User: A tryptophan on a helix, with a histidine-bearing loop nearby, marks this site on a cyanobacterial ryanodine receptor, Ryr.

The target is: MQHFPDLVDTSAVSLSSEYLHLAEALAHNDHCRWGNALLKLGWQYGPQFDPVRQTHPHLVPFETLPEEAKSTKLKLFLDNFKVVLALGYRLEKDHQPPLGRSLPDDHQPCSTRPTLAATHG

The starting minibinder is: GLTAEEIRQRRMEAFLAKNEEYFEKVAPNGSDEKIRALILALGFQDNVEDLVSPADVRRWLARRRAQ

Computed backbone of the complex, before any changes:
């Protein structure tokens, strides 16, 4: 008998690369939200965690985080996706809005994409 | 089993216990804003963004000193 019998068994679940890419996007976005909130509250980068001086070594871009920190965030999302699949659900990507891709890079915001911008007639 | 409130309480207490030394450094002379920022800074691994308030920190530290 298990201690926690309601635990969903995900041992046979395999995630496609689409879910890995989505999990990376979610982890990246979560990091940006966390970091931006701290920057607004007066925290800044420092090589040591110092709650008095308000410095944190993880106030860097997601791609430069230590692998352990990235892996911890990524594992959470991947584990949850496995539960989603094991429960019989799945996610479907909407093919329409590429600007709402949620990947935080330096390209333009997703807000304006003309469908018929330069028609001569 | 546990209610949603009991789960929140257990998570809150675990977070406070794990990070007690940092809260002891900041809370006695810190504003609520500084305490809230510290909660957020410590929560990046635990995803406890709004589980804990500055009042919770102050109450927990006071209780720990009485023990």
């Amino acid at each position: 008998m298990q201690h926690f019998p309601d635990l969903v068994d995900t041992s046979a679940v395999s995630l496609s690369s689409e879910y890995l890419h989505l999990a990376e996007a979610l982890a990246h976005n979560d990091h940006c939200r966390w970091g931006n909130a701290l920057l607004k509250l007066g925290w800044q980068y420092g090589p040591q965690f110092d709650p008095v001086r308000q410095t944190h070594p993880h106030l860097v871009p997601f791609e430069t985080l230590p692998e352990e920190a990235k892996s911890t965030k990524l594992k959470l999302f991947l584990d949850n996706f496995k539960v989603v699949l094991a429960l019989g659900y799945r996610l479907e990507k909407d093919h329409q809005p590429p600007l709402g891709r949620s990947l935080p890079d330096d390209h333009q915001p997703c807000s304006t994409r003309p469908t018929l911008a330069a028609t001569h007639g | 089993g546990l209610t949603a409130e009991e789960i929140r309480q257990r998570r809150m207490e675990a977070f406070l216990a794990k990070n007690e030394e940092y809260f002891e450094k900041v809370a006695p002379n810190g504003s609520d804003e500084k305490i809230r920022a510290l909660i957020l800074a410590l929560g990046f691994q635990d995803n406890v963004e709004d589980l804990v308030s500055p009042a919770d920190v102050r109450r927990w530290l006071a209780r720990r000193r009485a023990q």

How do they meet?

Advisor: Every structure and binding effect here is computed, not measured. The binder's second helix lies against target Trp34, Ala37, Leu38, Leu41, Trp43, Phe49 and Pro51. Its first helix also reaches Phe49 and Pro51, and the loop after the second meets Trp34, His58, Thr72 and Lys73. Changes always refer to the binder, and each design is compared with the parent sequence, the best so far.

User: What about glutamate in place of Lys34 and leucine in place of Ala41, both in the second helix?

Advisor: The modelled interface deteriorates sharply, with no reliable pose. Lys34 only grazes target Gln54, while Ala41 nestles against target Leu38 and Trp43, where leucine may be too bulky.

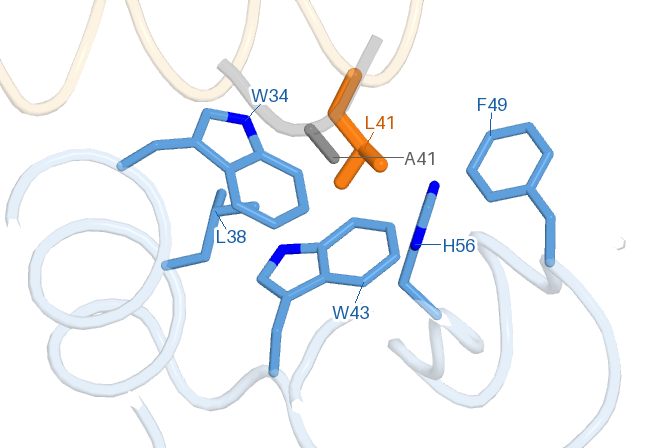
Leucine in place of Ala41 near target Leu38 and Trp43, with the old side chain gray, the new orange and target residues blue. These views use one predicted model apiece and draw its polar contacts as dashes; the text counts only contacts that most of the models share.

User: Phenylalanine in place of Ala41, with tryptophan in place of Phe44 in the loop?

Advisor: That is a predicted loss. Phe41 reaches additional target residues, Trp34, Phe49 and His56. Trp44 keeps target Trp34 and hydrogen-bonds to Asp30, but gives up His58 and the backbone bond to Lys73. Binder Leu40 also loses its backbone bond to Trp34, suggesting that the larger rings displace the helix.

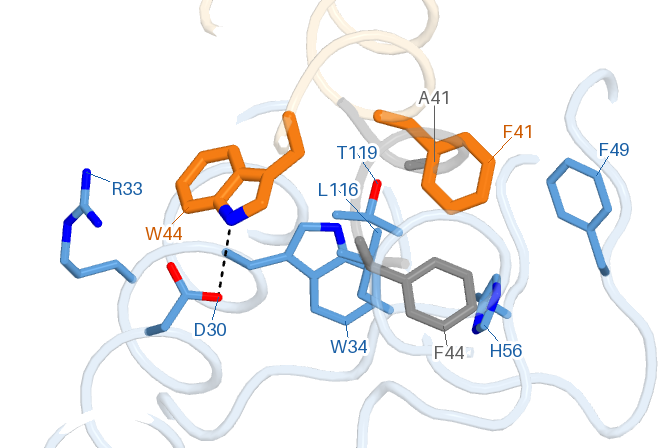
Phenylalanine in place of Ala41 and tryptophan in place of Phe44, with target Asp30, Trp34 and Phe49.

User: Tyrosine in place of Arg36, in the second helix, and tryptophan in place of Ala41?

Advisor: A large predicted loss follows, and no dependable pose emerges. Arg36 has no steady target contact to lose, so crowding at position 41 is the likelier cause.

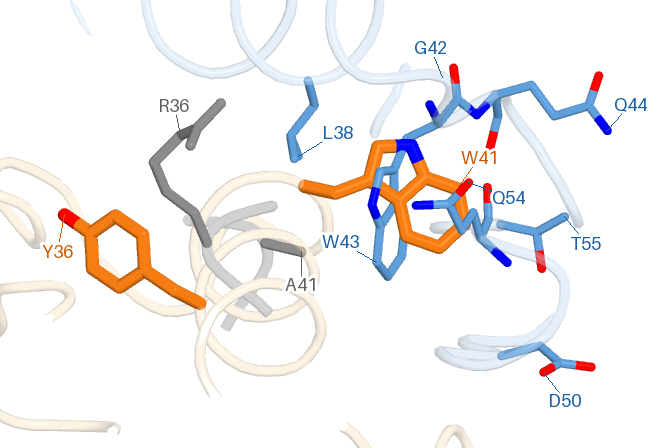
Tyrosine in place of Arg36 and tryptophan in place of Ala41, overlaid on the parent's pose near target Leu38 and Trp43.

User: In that helix, aspartate in place of Ala37 and isoleucine in place of Leu40?

Advisor: The modelled interface deteriorates badly, leaving the placement uncertain. In the parent, binder Ala37 touches target Leu41, and Leu40 rests on target Trp34, Ala37 and Leu38. A charge beside leucine or a branched residue in the helix could each be responsible.

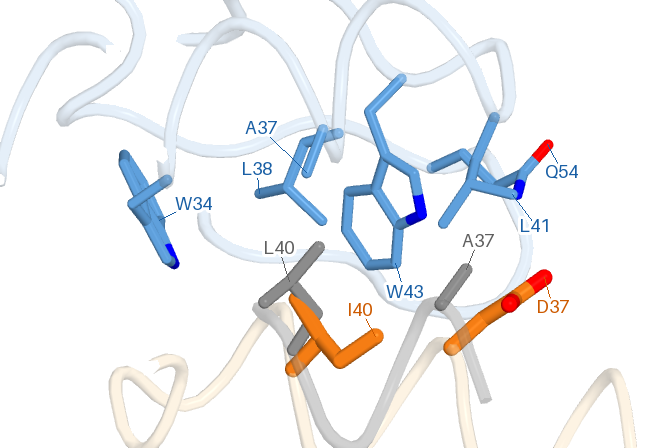
Aspartate in place of Ala37 and isoleucine in place of Leu40, with target Trp34, Leu38 and Leu41.

User: Proline in place of Val26, in the first helix, and phenylalanine in place of Leu38, in the second?

Advisor: The predicted loss is large, without a trustworthy pose. Both original residues touch target Pro51, and binder Leu38 also meets Trp43. Proline may distort its helix, and the ring may fit poorly.

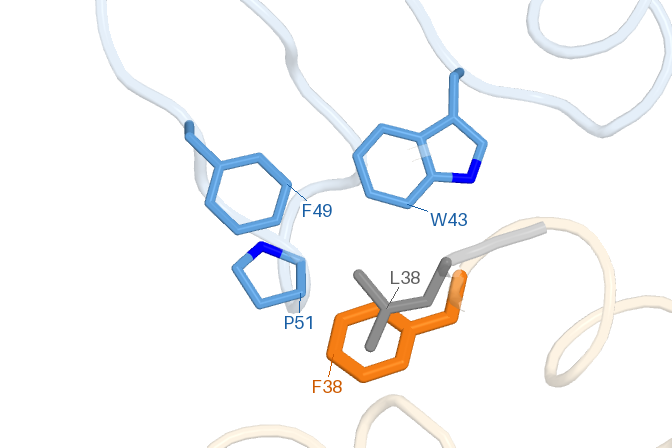
Phenylalanine in place of Leu38, with target Trp43, Phe49 and Pro51.

User: Leucine in place of Ala41, with asparagine in place of neighbouring Leu42?

Advisor: Again the modelled interface deteriorates greatly, and no pose is convincing. Besides enlarging position 41, this puts a polar group where Leu42 covers target Phe49.

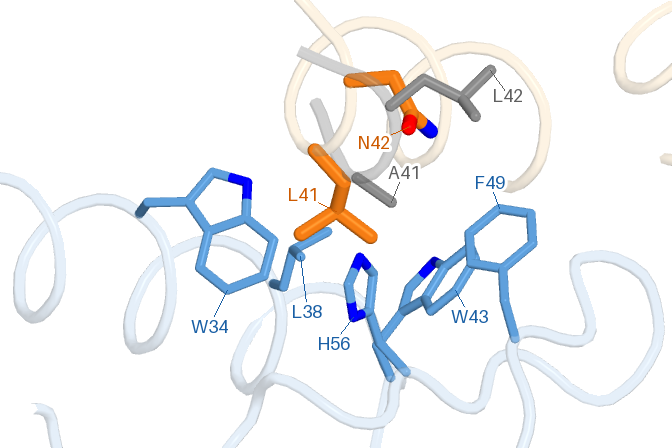
Leucine in place of Ala41 and asparagine in place of Leu42, overlaid on the parent's pose near target Trp43 and Phe49.

User: Tyrosine in place of Arg36 and methionine in place of Ala41?

Advisor: This brings a large predicted loss and no settled pose. Even a flexible side chain may need too much room beside target Leu38 and Trp43, though the tyrosine could contribute.

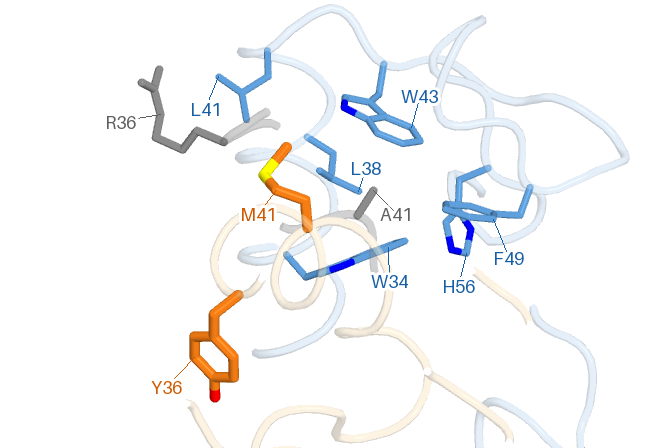
Tyrosine in place of Arg36 and methionine in place of Ala41, with target Leu38, Leu41 and Trp43.

User: Glycine in place of Ala37 and glutamate in place of Phe44?

Advisor: The modelled interface improves, and this becomes the parent sequence. Glu44 keeps phenylalanine's contacts with target Trp34 and His58 and the backbone bond to Lys73, and adds a hydrogen bond to His58. Gly37 only brushes target Leu38, Leu41 and Trp43, while binder Lys25 gains target Val52. The new bond is a plausible reason, but neither change is tested alone.

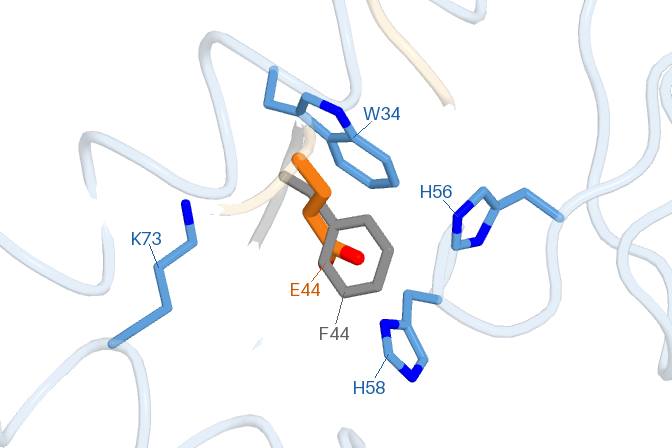
Glutamate in place of Phe44, with target Trp34, His58 and Lys73.

User: Phenylalanine in place of Leu38 and alanine in place of Leu40?

Advisor: The result is a large predicted loss. Phe38 keeps target Pro51 but loses Trp43. Ala40 retains its backbone bond but no longer packs against target Trp34 and Ala37. Both leucines seem better shaped for this nonpolar surface.

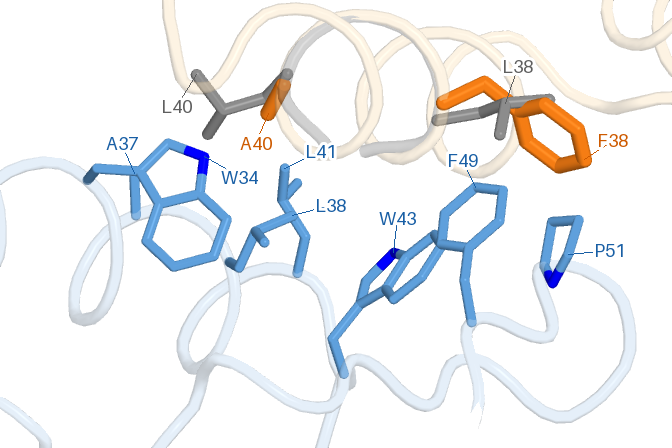
Phenylalanine in place of Leu38 and alanine in place of Leu40, with target Trp34, Ala37, Trp43 and Pro51.

User: Histidine in place of Lys25, in the first helix, and lysine in place of Glu44?

Advisor: The modelled interface deteriorates. His25 lets go of target Val52. Lys44 keeps target Trp34 and bonds to His31, but loses His58 and Lys73, whose positive charge may repel it.

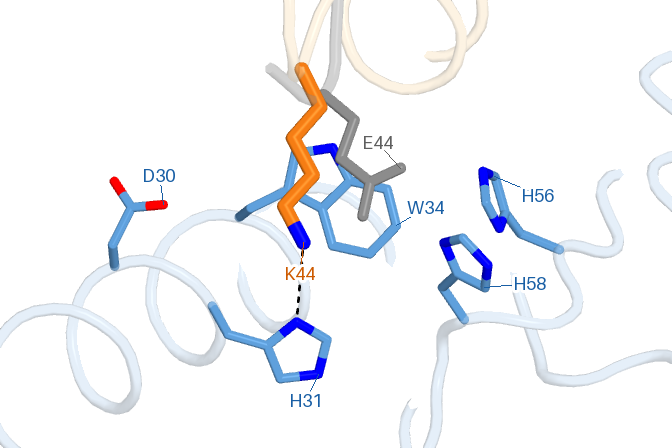
Lysine in place of Glu44, with target His31, Trp34 and His58.

User: Methionine in place of Val26 and phenylalanine in place of Glu44?

Advisor: Together they give a predicted loss. Met26 adds target Val52 to its Pro51 contact, and Phe44 spreads onto target Ala69 and Lys73, but cannot hydrogen-bond to His58. That bond may be worth more than extra packing.

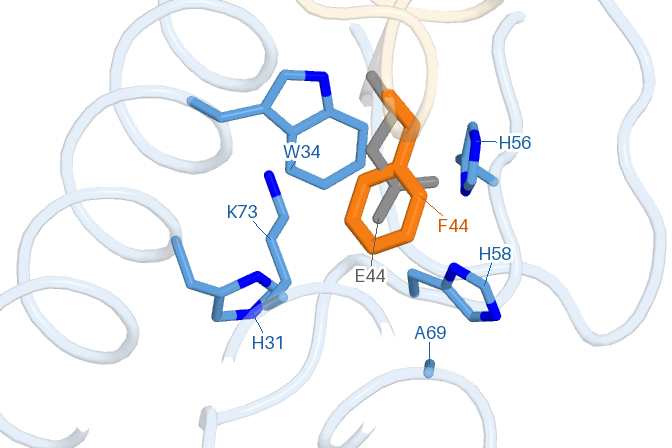
Phenylalanine in place of Glu44, with target Trp34, His58, Ala69 and Lys73.

User: Asparagine in place of Gln45, in the loop, and phenylalanine in place of Trp60, in the third helix?

Advisor: This is a predicted gain, and both changes enter the parent sequence. Asn45 keeps glutamine's contact with target Thr72 and adds a hydrogen bond to Lys73, perhaps because the shorter amide sits better. Neither residue at position 60 steadily touches the target, though an indirect effect is possible.

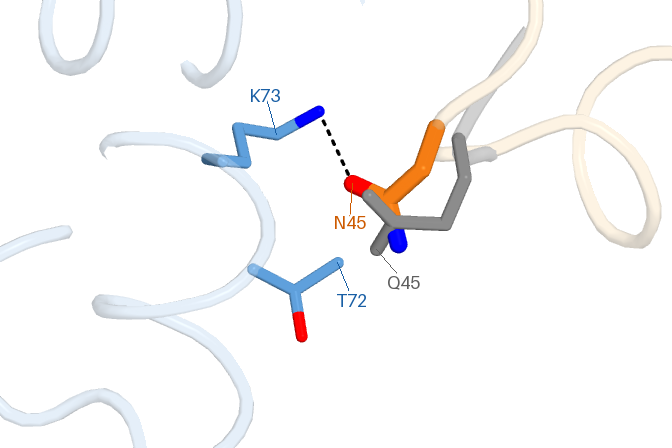
Asparagine in place of Gln45, with target Thr72 and Lys73.

User: Alanine in place of Tyr22, in the first helix, and glutamate in place of Leu42?

Advisor: The modelled interface holds about level, so the parent stays. Ala22 keeps target Pro51 but loses Phe49, which Glu42 still touches and binder Leu38 now reaches. Glu44 trades its backbone bond to target Lys73 for a salt bridge. These shifts may offset one another.

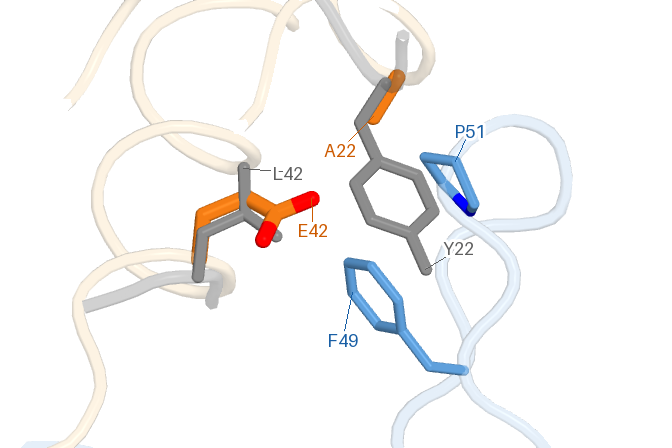
Alanine in place of Tyr22 and glutamate in place of Leu42, with target Phe49 and Pro51.

User: Glutamine in place of Glu33 and glutamate in place of Leu38, both in the second helix?

Advisor: The modelled interface deteriorates steeply. Position 33 still touches target Leu41, but Glu38 hardly reaches target Trp43 and Pro51. A carboxylate probably suits that greasy patch poorly.

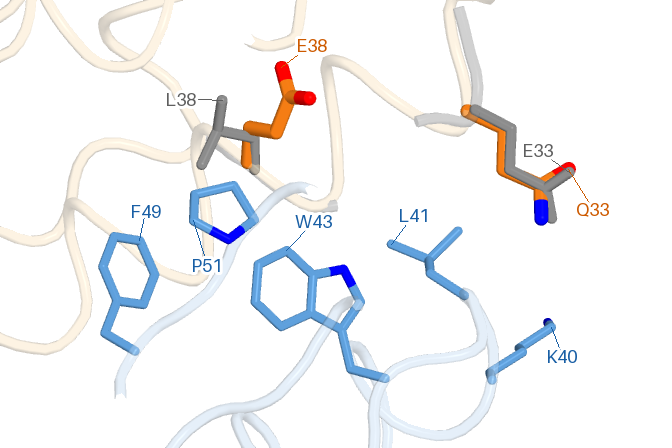
Glutamine in place of Glu33 and glutamate in place of Leu38, with target Leu41, Trp43 and Pro51.

User: Lysine in place of Arg36 and phenylalanine in place of Leu42?

Advisor: They produce a large predicted loss. Lys36 rests on target Leu41, which arginine only skims in this parent, and Phe42 keeps target Phe49. The contacts do not explain the outcome.

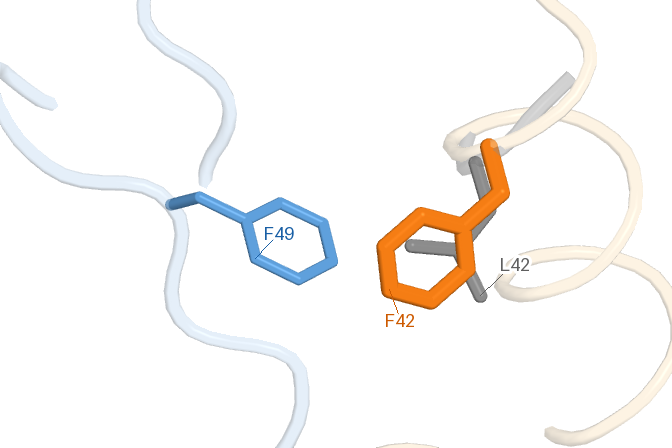
Phenylalanine in place of Leu42, with target Phe49.

User: Proline in place of Tyr22 and aspartate in place of Glu44?

Advisor: The modelled interface deteriorates severely. Pro22 keeps target Pro51, loses Phe49 and may disturb its helix. Asp44 holds the backbone bond to target Lys73 but seems too short for Trp34 and His58. Binder Asn45 also loses its bond to Lys73.

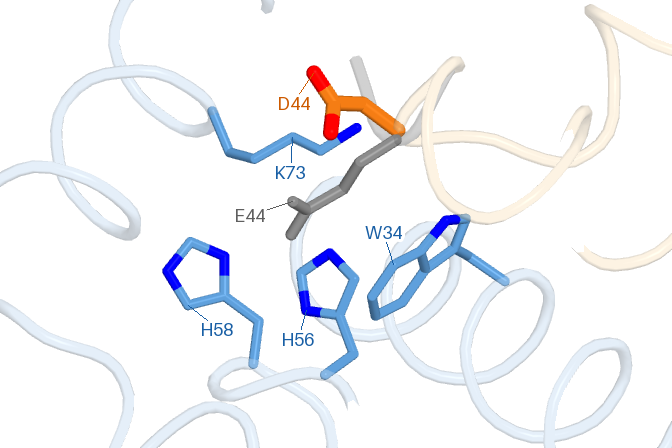
Aspartate in place of Glu44, with target Trp34, His58 and Lys73.

User: Methionine in place of Ala41 and leucine in place of Asn45?

Advisor: Here the predicted loss is large. Met41 adds target Trp34, Phe49 and His56, but binder Leu40 loses its bond to Trp34 and Glu44 loses His58, suggesting a displaced helix. Leu45 holds neither target Thr72 nor Lys73.

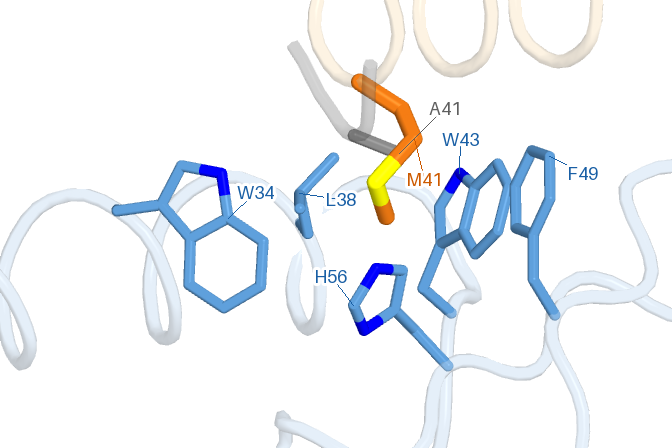
Methionine in place of Ala41, with target Trp34, Leu38, Trp43, Phe49 and His56.

User: Which design is best overall?

Advisor: The one carrying Gly37, Glu44, Asn45 and Phe60, a large predicted gain over the start, with a confidently modelled interface.

Its sequence is: GLTAEEIRQRRMEAFLAKNEEYFEKVAPNGSDEKIRGLILALGENDNVEDLVSPADVRRFLARRRAQ

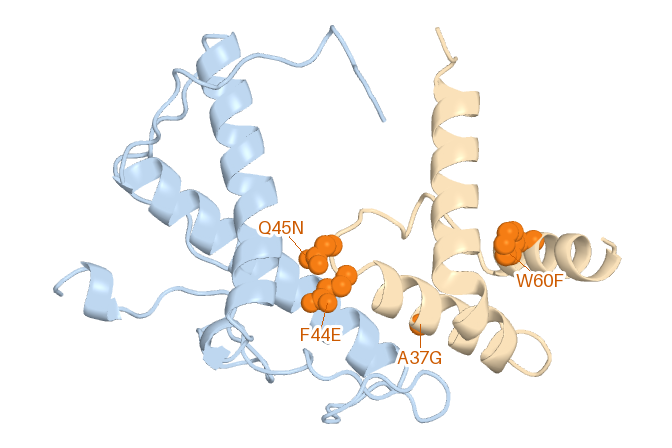
The whole final complex, target pale blue and binder pale orange, with changed side chains as orange spheres.

User: What does this target want from a binder?

Advisor: The predictions favor a close-fitting nonpolar helix followed by a polar loop, although paired changes make individual roles inferences. On the helix, they favor leucine at 38 against target Trp43 and Pro51, leucine at 40 against target Leu38 with a backbone bond to Trp34, and small residues at 37 and 41. In the loop, they favor glutamate at 44, long enough to lie on target Trp34 and bond to His58, and asparagine at 45 for target Lys73. Binder Tyr22 and Leu42 cover target Phe49 but appear replaceable, at least as a pair.

They disfavor anything larger than alanine at 41, a ring or charge at 38, aromatic, positive or shorter side chains at 44, and proline in the first helix. Extra contacts seem to help little when they cost the hydrogen bonds to target Trp34, His58 and Lys73.